The target was a bacterial HEPN domain-containing protein, with the sequence: MKPYESWLIKAYHDLISAKKLARDEEPVLDTAIYHTQQCAEKALKAYLSYKQQPPQKSHNLRLLVELCQEIDETFAELLDDAEELSPFATAYRYPDIIMEPDAQEVEVAAKQAEKIFDFVRQKVPLSDEVIAKITGTIVRTGG

The starting design was an 80-residue minibinder: SQEKKEKRRRMYLEILRALIRLAKEIREELRRAATEEVREEAERVKEIARDLAELLDKFRKVDPELRELVEELMEVVSQL

The two are predicted to dock like this:
Amino acid sequence: MKPYESWLIKAYHDLISAKKLARDEEPVLDTAIYHTQQCAEKALKAYLSYKQQPPQKSHNLRLLVELCQEIDETFAELLDDAEELSPFATAYRYPDIIMEPDAQEVEVAAKQAEKIFDFVRQKVPLSDEVIAKITGTIVRTGG
Amino acid sequence: SQEKKEKRRRMYLEILRALIRLAKEIREELRRAATEEVREEAERVKEIARDLAELLDKFRKVDPELRELVEELMEVVSQL
């Protein structure tokens, strides 16, 4: 399995985790919204890995989108989504920072993360094995 | 939009203020008794602070309030 394929699978796991945590009978919204940012970050890193760019340790979504834009200018479409997801790496993740998102914020964030994930998925070649793992055929497995 | 940018800005300010308070508490705990638990908390806060400073690099250049808080956070974290 190629590195960029592994990045996409991990991004997909963050996306389904966000959806499951937000849609459960007892929602866990702070954890869900964190996973939306993680999904976007890993998806963008997958594209950069596919294009054989240097590994990025940054969590800065805008920087990651700008790097992708240098290769494919259509990534500019994702800049606003990236900026809106950016604070979620920190804002709701750590118990020492007491903040809580509402369900509407998480729903919007999950849609933005899914948009970024789908955008990258359409830009890279995927084996049948990877397609099966990220098609979302088991999105409701927790229910 | 301008409303989304302002909401995001306020969120960052709140995060920075909370992290500064937390870092100061950890600094005091280290001074009293540097247990392994407190040292692990210190390393976690250092990592968060570095990530946040990188994230805000462009914004703090044009926003004095963000700049001041990032600088204060990094100063306190340097004492951990």

All structures and changes in binding described here were computed predictions, and none was confirmed by measurement.

The first mutant carried R8M in binder helix 1, where R8 had lain against target E83 and P87 and hydrogen-bonded to the E83 backbone. The mutation was predicted to make little difference to binding. Methionine gave up the hydrogen bond but touched target E83, E84 and P87, suggesting that a long side chain served here with or without a charge. The starting design remained the incumbent.

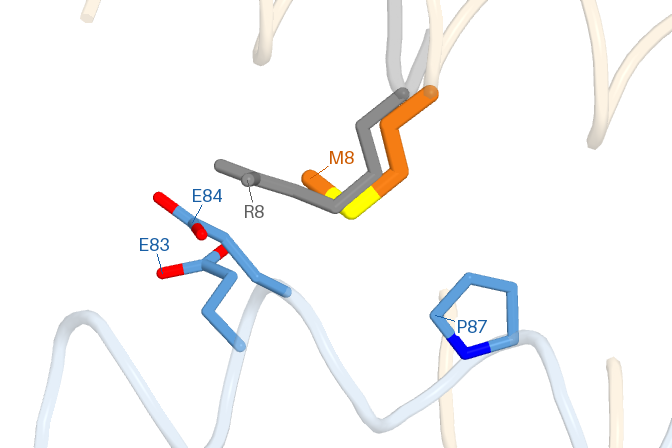
Binder R8M beside target E83, E84 and P87, with the old side chain gray, the new one orange and target residues blue. The close-ups each come from a single predicted structure, whose polar contacts are dashed; the discussion ignores those that don't recur across predictions.

The next mutant combined F59L in helix 2 with P64E in helix 3. F59 had only grazed target R62 and E83, and P64 had no stable contact with the target. For this binder, the pair was predicted to be binding-neutral. Neither new residue engaged the target, so there was probably little to lose or gain.

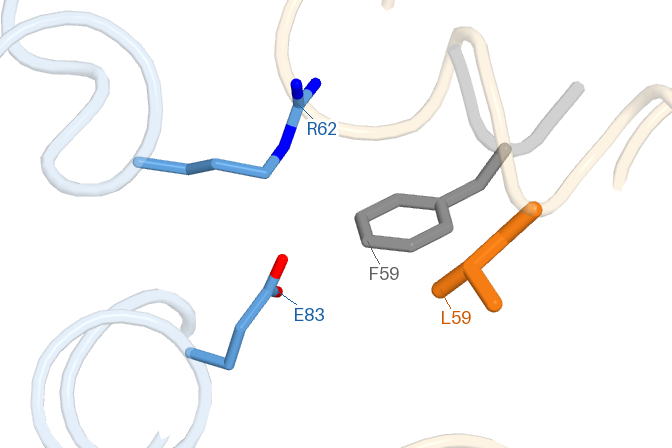
Binder F59L with target R62 and E83.

M11L replaced a helix 1 methionine that rested on target P87, F88, A91 and Y92. Predicted affinity was on a par with the incumbent's. Leucine kept target P87 and A91 and exchanged the two aromatic residues for M99, apparently suiting this nonpolar patch about equally well.

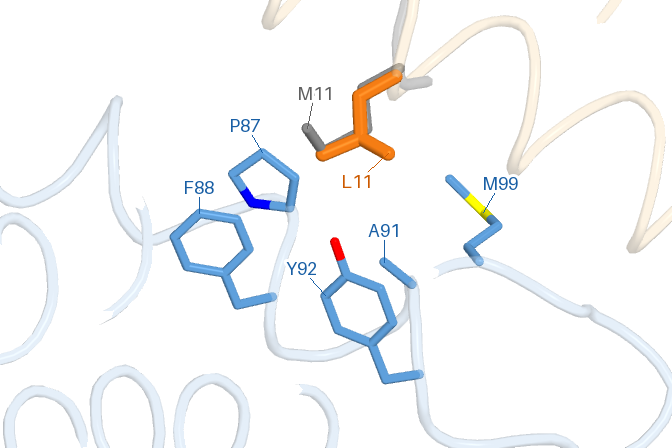
Binder M11L among target P87, F88, A91, Y92 and M99.

E14Q removed the charge from a helix 1 residue that just brushed target M99. According to the structural model, it left binding essentially unaffected. Q14 settled against target M99, and binder A18 reached target I97, but this added packing seemed to count for little.

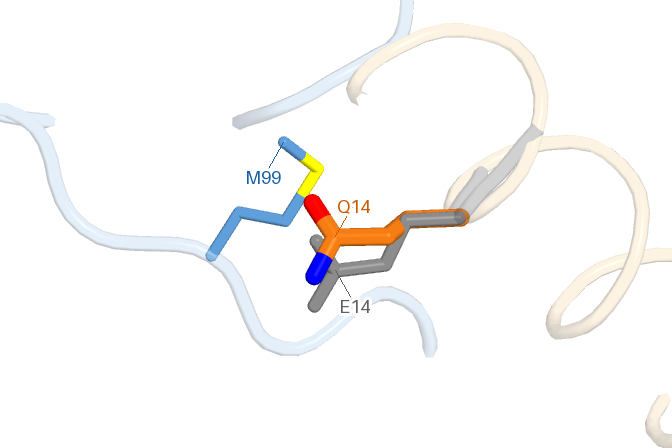
Binder E14Q beside target M99.

L22S put a small polar residue in helix 1, where leucine had leaned on target D96. The binder was expected to bind about as well as before. S22 touched and hydrogen-bonded to target Y94, which binder L19 now also contacted. These gains may simply have offset the loss of leucine's packing.

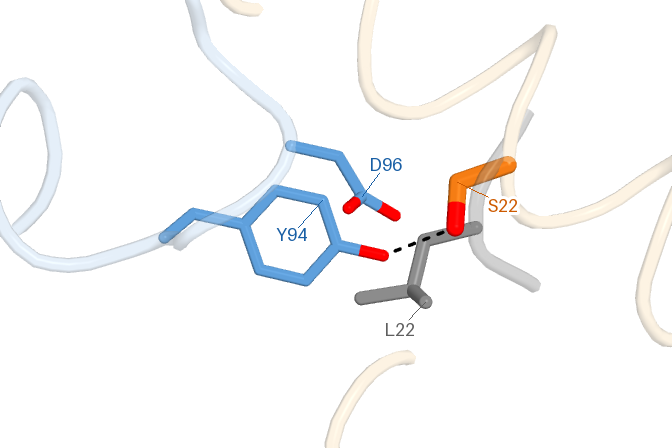
Binder L22S with target Y94 and D96.

K7R and Y12A were made together in helix 1, where K7 formed a salt bridge with target E105 and Y12 lay on target P87. The pair was predicted to hinder binding severely. The binder could not be placed reliably, so no new contacts could be assigned. Because arginine preserves the charge, removal of the aromatic ring from the proline was the likelier cause, although Y12A was not tested alone.

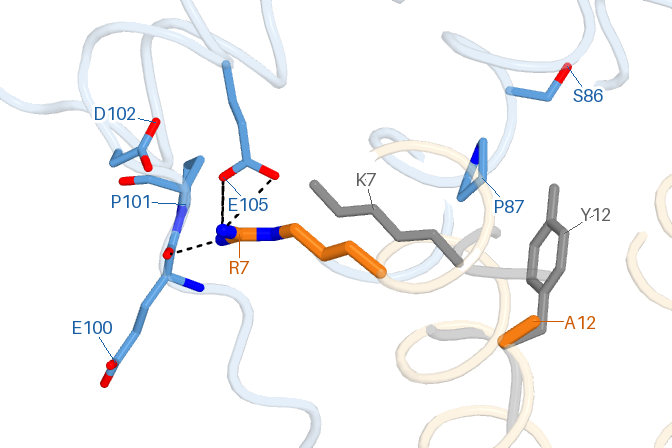
Binder K7R and Y12A with target S86, P87, E100, P101, D102 and E105.

I15V removed one carbon from a helix 1 side chain that sat against target A91. The mutant showed a loss of predicted affinity, and its position on the target was uncertain. The shorter valine may have left a nonpolar space underfilled, but there were no reliable contacts to confirm this.

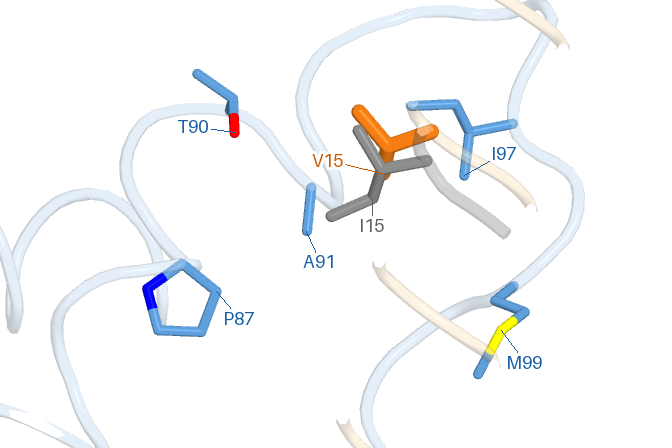
Binder I15V among target P87, T90, A91, I97 and M99.

K7Q substituted a neutral amide for the lysine paired with target E105. In the model, binding was largely unchanged. Glutamine made only a glancing contact with target E105, while binder L22 picked up target Y94. The salt bridge thus appeared dispensable, as charge pairs exposed to water often are.

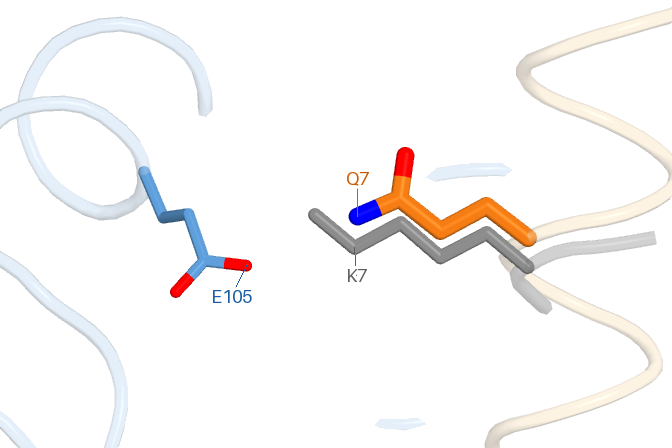
Binder K7Q beside target E105.

E14Q was then paired with L22E, still on the starting design, in which E14 brushed target M99 and L22 touched target D96. Together they were predicted to make the binder bind better, and this mutant became the incumbent. The binder shifted on the target. Q14 met target I97, while E22 formed a salt bridge with target R93 and both packed against and hydrogen-bonded to Y94. Binder A18 and L19 came onto target Y94 as binder I48 left it, and binder E41 no longer sat near the like-charged target D96. Since E14Q alone had been neutral, the carboxylate at position 22 probably drove the gain, though Q14 may have helped in the new pose.

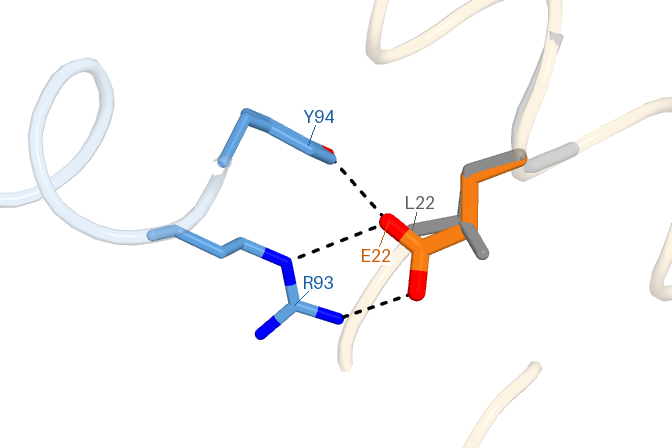
Binder L22E with target R93 and Y94, the old binder overlaid on the new pose.

The following mutant combined L19A in helix 1 with R44E in helix 2. L19 rested on target Y94, and R44, originally paired with target D96, now lay close to the positive target R93. The mutations helped predicted binding, and both were carried forward. E44 formed a salt bridge with target R93, A19 only skimmed Y94, and binder D57 gained a salt bridge with target R62. Turning repulsion into attraction was a plausible explanation, but the two mutations were not separated.

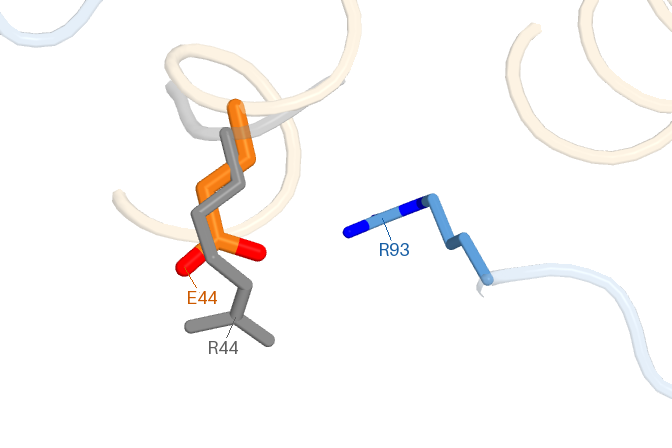
Binder R44E beside target R93.

K7S shortened the helix 1 lysine, which in this incumbent bridged to target E105 and hydrogen-bonded to the backbone of target E100. The result was near parity in predicted affinity, and the mutation was not kept. Serine made no lasting target contact. Binder E47 gained packing against target S58, and binder D57 lost its salt bridge. As with K7Q, the lysine's interactions seemed to contribute little.

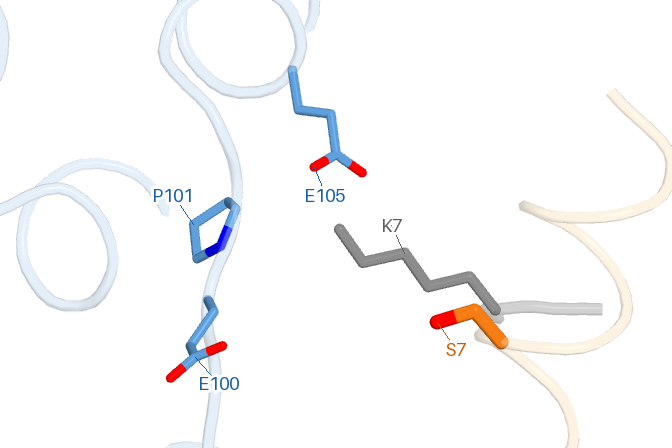
Binder K7S with target E100, P101 and E105.

Q14L and E22Y introduced more hydrophobic residues into helix 1, where Q14 touched target I97 and E22 engaged target R93 and Y94. According to the structural model, they decreased binding sharply. L14 hardly reached target I97. Y22 still lay against target Y94, but without the hydrogen bond or the salt bridge to R93, and the bridge from binder D57 also disappeared. Losing glutamate's polar contacts was a likely cause, possibly compounded by poorer packing at position 14.

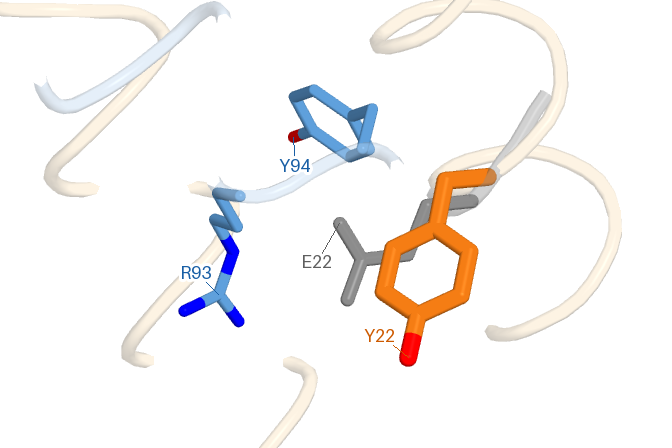
Binder E22Y with target R93 and Y94.

D51L and D57E changed two aspartates in helix 2. D51 had nestled against target S58 and N60, hydrogen-bonding to S58 and the H59 backbone, while D57 paired with target R62. The mutant was predicted to bind worse than the incumbent. L51 retained only the contact with target N60, E57 made no stable contact, and binder E47, E54 and L55 each lost an interaction nearby. Leucine's side chain cannot hydrogen-bond and probably suited this polar loop poorly, though the lost salt bridge may also have mattered.

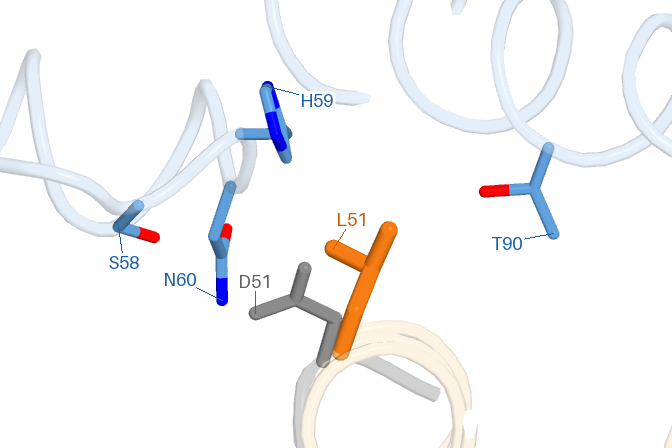
Binder D51L among target S58, H59, N60 and T90.

V45Y placed a large aromatic residue in helix 2, where valine had lightly touched target Y94. For this binder, the mutation was computed to hinder binding. Y45 hydrogen-bonded to target Y94, but binder E22 lost its own hydrogen bond to that residue. Binder I15 and L55 also parted from target T90 and N60, respectively. The added bulk apparently disturbed more than new contacts from binder L52 and K58 could repay.

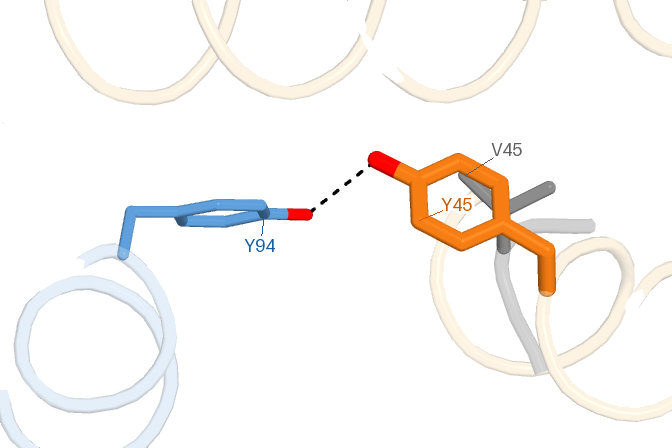
Binder V45Y beside target Y94.

R21K and E22F altered neighbors in helix 1. R21 formed a salt bridge with target D96, and E22 held target R93 and Y94. The mutant suffered a large loss of predicted affinity. K21 preserved its salt bridge, whereas F22 offered only packing against target Y94, and binder D57 again separated from target R62. The resemblance to the mutant containing E22Y suggested that an aromatic ring could not stand in for the carboxylate, although neither aromatic mutation was tested alone.

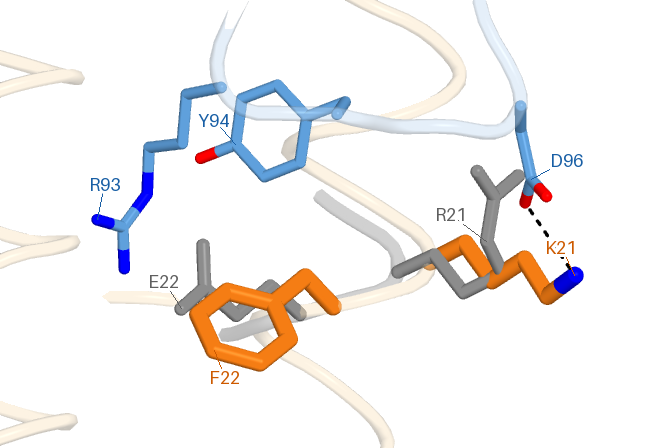
Binder E22F and R21K with target R93, Y94 and D96.

K7R was next combined with A19P in helix 1. K7 contacted target E100 and E105, and A19 lay at the edge of target Y94. The model indicated decreased binding. R7 kept the salt bridge with target E105 but not the bond to E100, and P19 pressed on Y94. Some packing was gained elsewhere, while binder K4, M11 and L55 lost contacts with target E84, A91 and N60, respectively. Position 7 had tolerated glutamine and serine, so the likelier cause was proline, which lacks the backbone NH needed for regular helical hydrogen bonding.

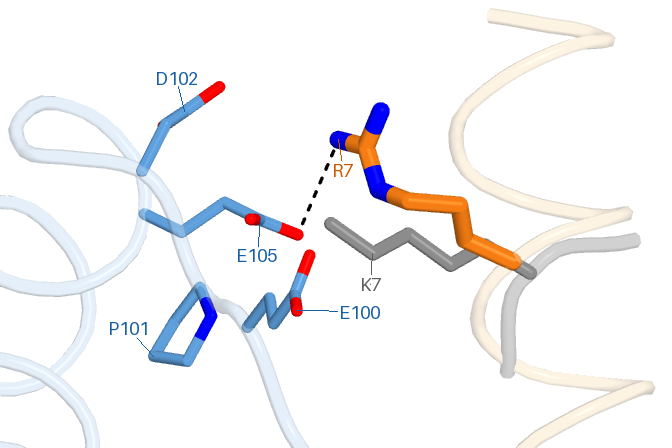
Binder K7R with target E100, P101, D102 and E105.

E54H replaced a helix 2 glutamate that hydrogen-bonded to target N60 and, through its own backbone, to target R62. It was predicted to make the binder bind better, and the mutant became the incumbent. H54 kept both bonds, added one to target E66 and packed against target L63. The backbone of binder D51 also bonded to target N60, although binder R8 lost hold of target E84. Histidine probably fitted because its ring provided both packing and a hydrogen-bond donor near an acidic residue.

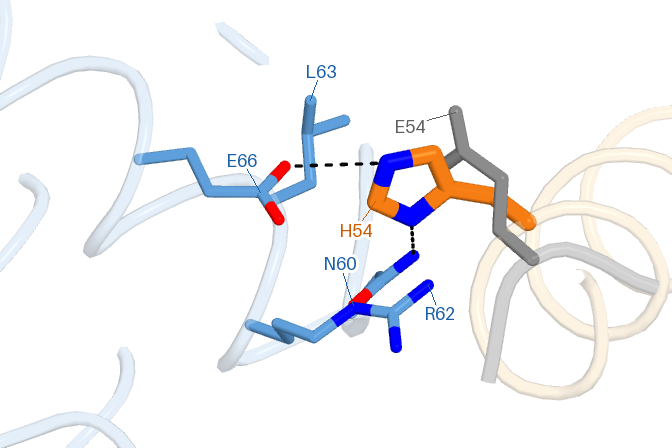
Binder E54H among target N60, R62, L63 and E66.

E47Q neutralized a helix 2 glutamate that lay along target K57 and hydrogen-bonded to the backbone of target S58. The mutation was predicted to help binding and was retained. Q47 packed against both residues without that hydrogen bond, and binder R8 gained contact with target P87. These small contact changes did not clearly explain the improvement.

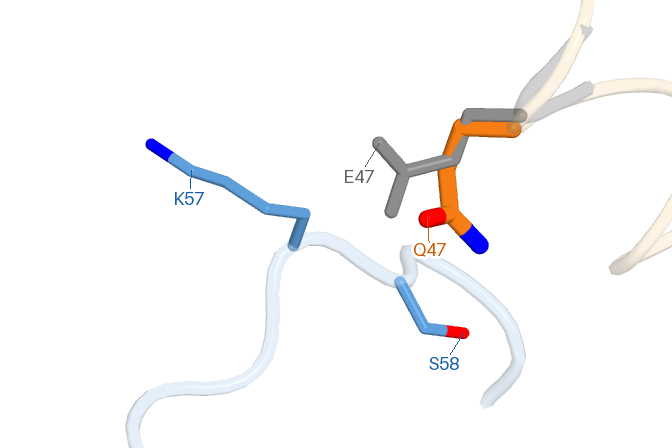
Binder E47Q with target K57 and S58.

The best design overall carried E14Q, L19A, L22E, R44E, E47Q and E54H. Its interface was modelled with confidence, and it was predicted to bind far better than the starting design. Its sequence was: SQEKKEKRRRMYLQILRAAIREAKEIREELRRAATEEVREEAEEVKQIARDLAHLLDKFRKVDPELRELVEELMEVVSQL

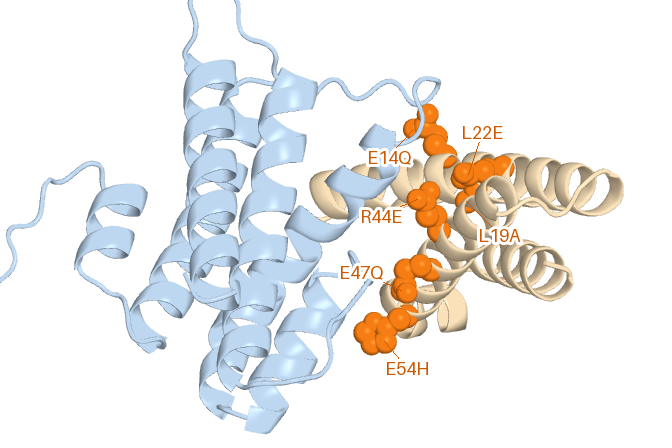
The final complex, with the target pale blue, the binder pale orange and side chains that differ from the start as orange spheres.

Taken together, the predictions favored a binder that met three regions of the target with two helices. At target R93 and Y94, they favored acidic side chains: binder E22 engaged both residues, and binder E44 gave R93 a second partner. Nearby, binder R21 complemented target D96. On the largely nonpolar surface of target P87, F88, T90, A91 and I97, they favored substantial hydrophobic side chains, namely methionine or leucine at binder position 11, isoleucine at 15 and probably tyrosine at 12. Along target K57 to E66, they favored mostly polar residues, with glutamine at binder position 47, histidine at 54 and probably aspartate at 51, supported by binder L55 and D57.

Binder positions 7, 8, 59 and 64 accepted substitutions with little predicted effect. The predictions disfavored valine at binder position 15 and the bulk of tyrosine at 45. With less certainty, because the evidence came from paired mutations, they also argued against aromatic residues at 22, a positive charge at 44 when it faced target R93, alanine at 12, leucine at 51 and proline at 19 within helix 1.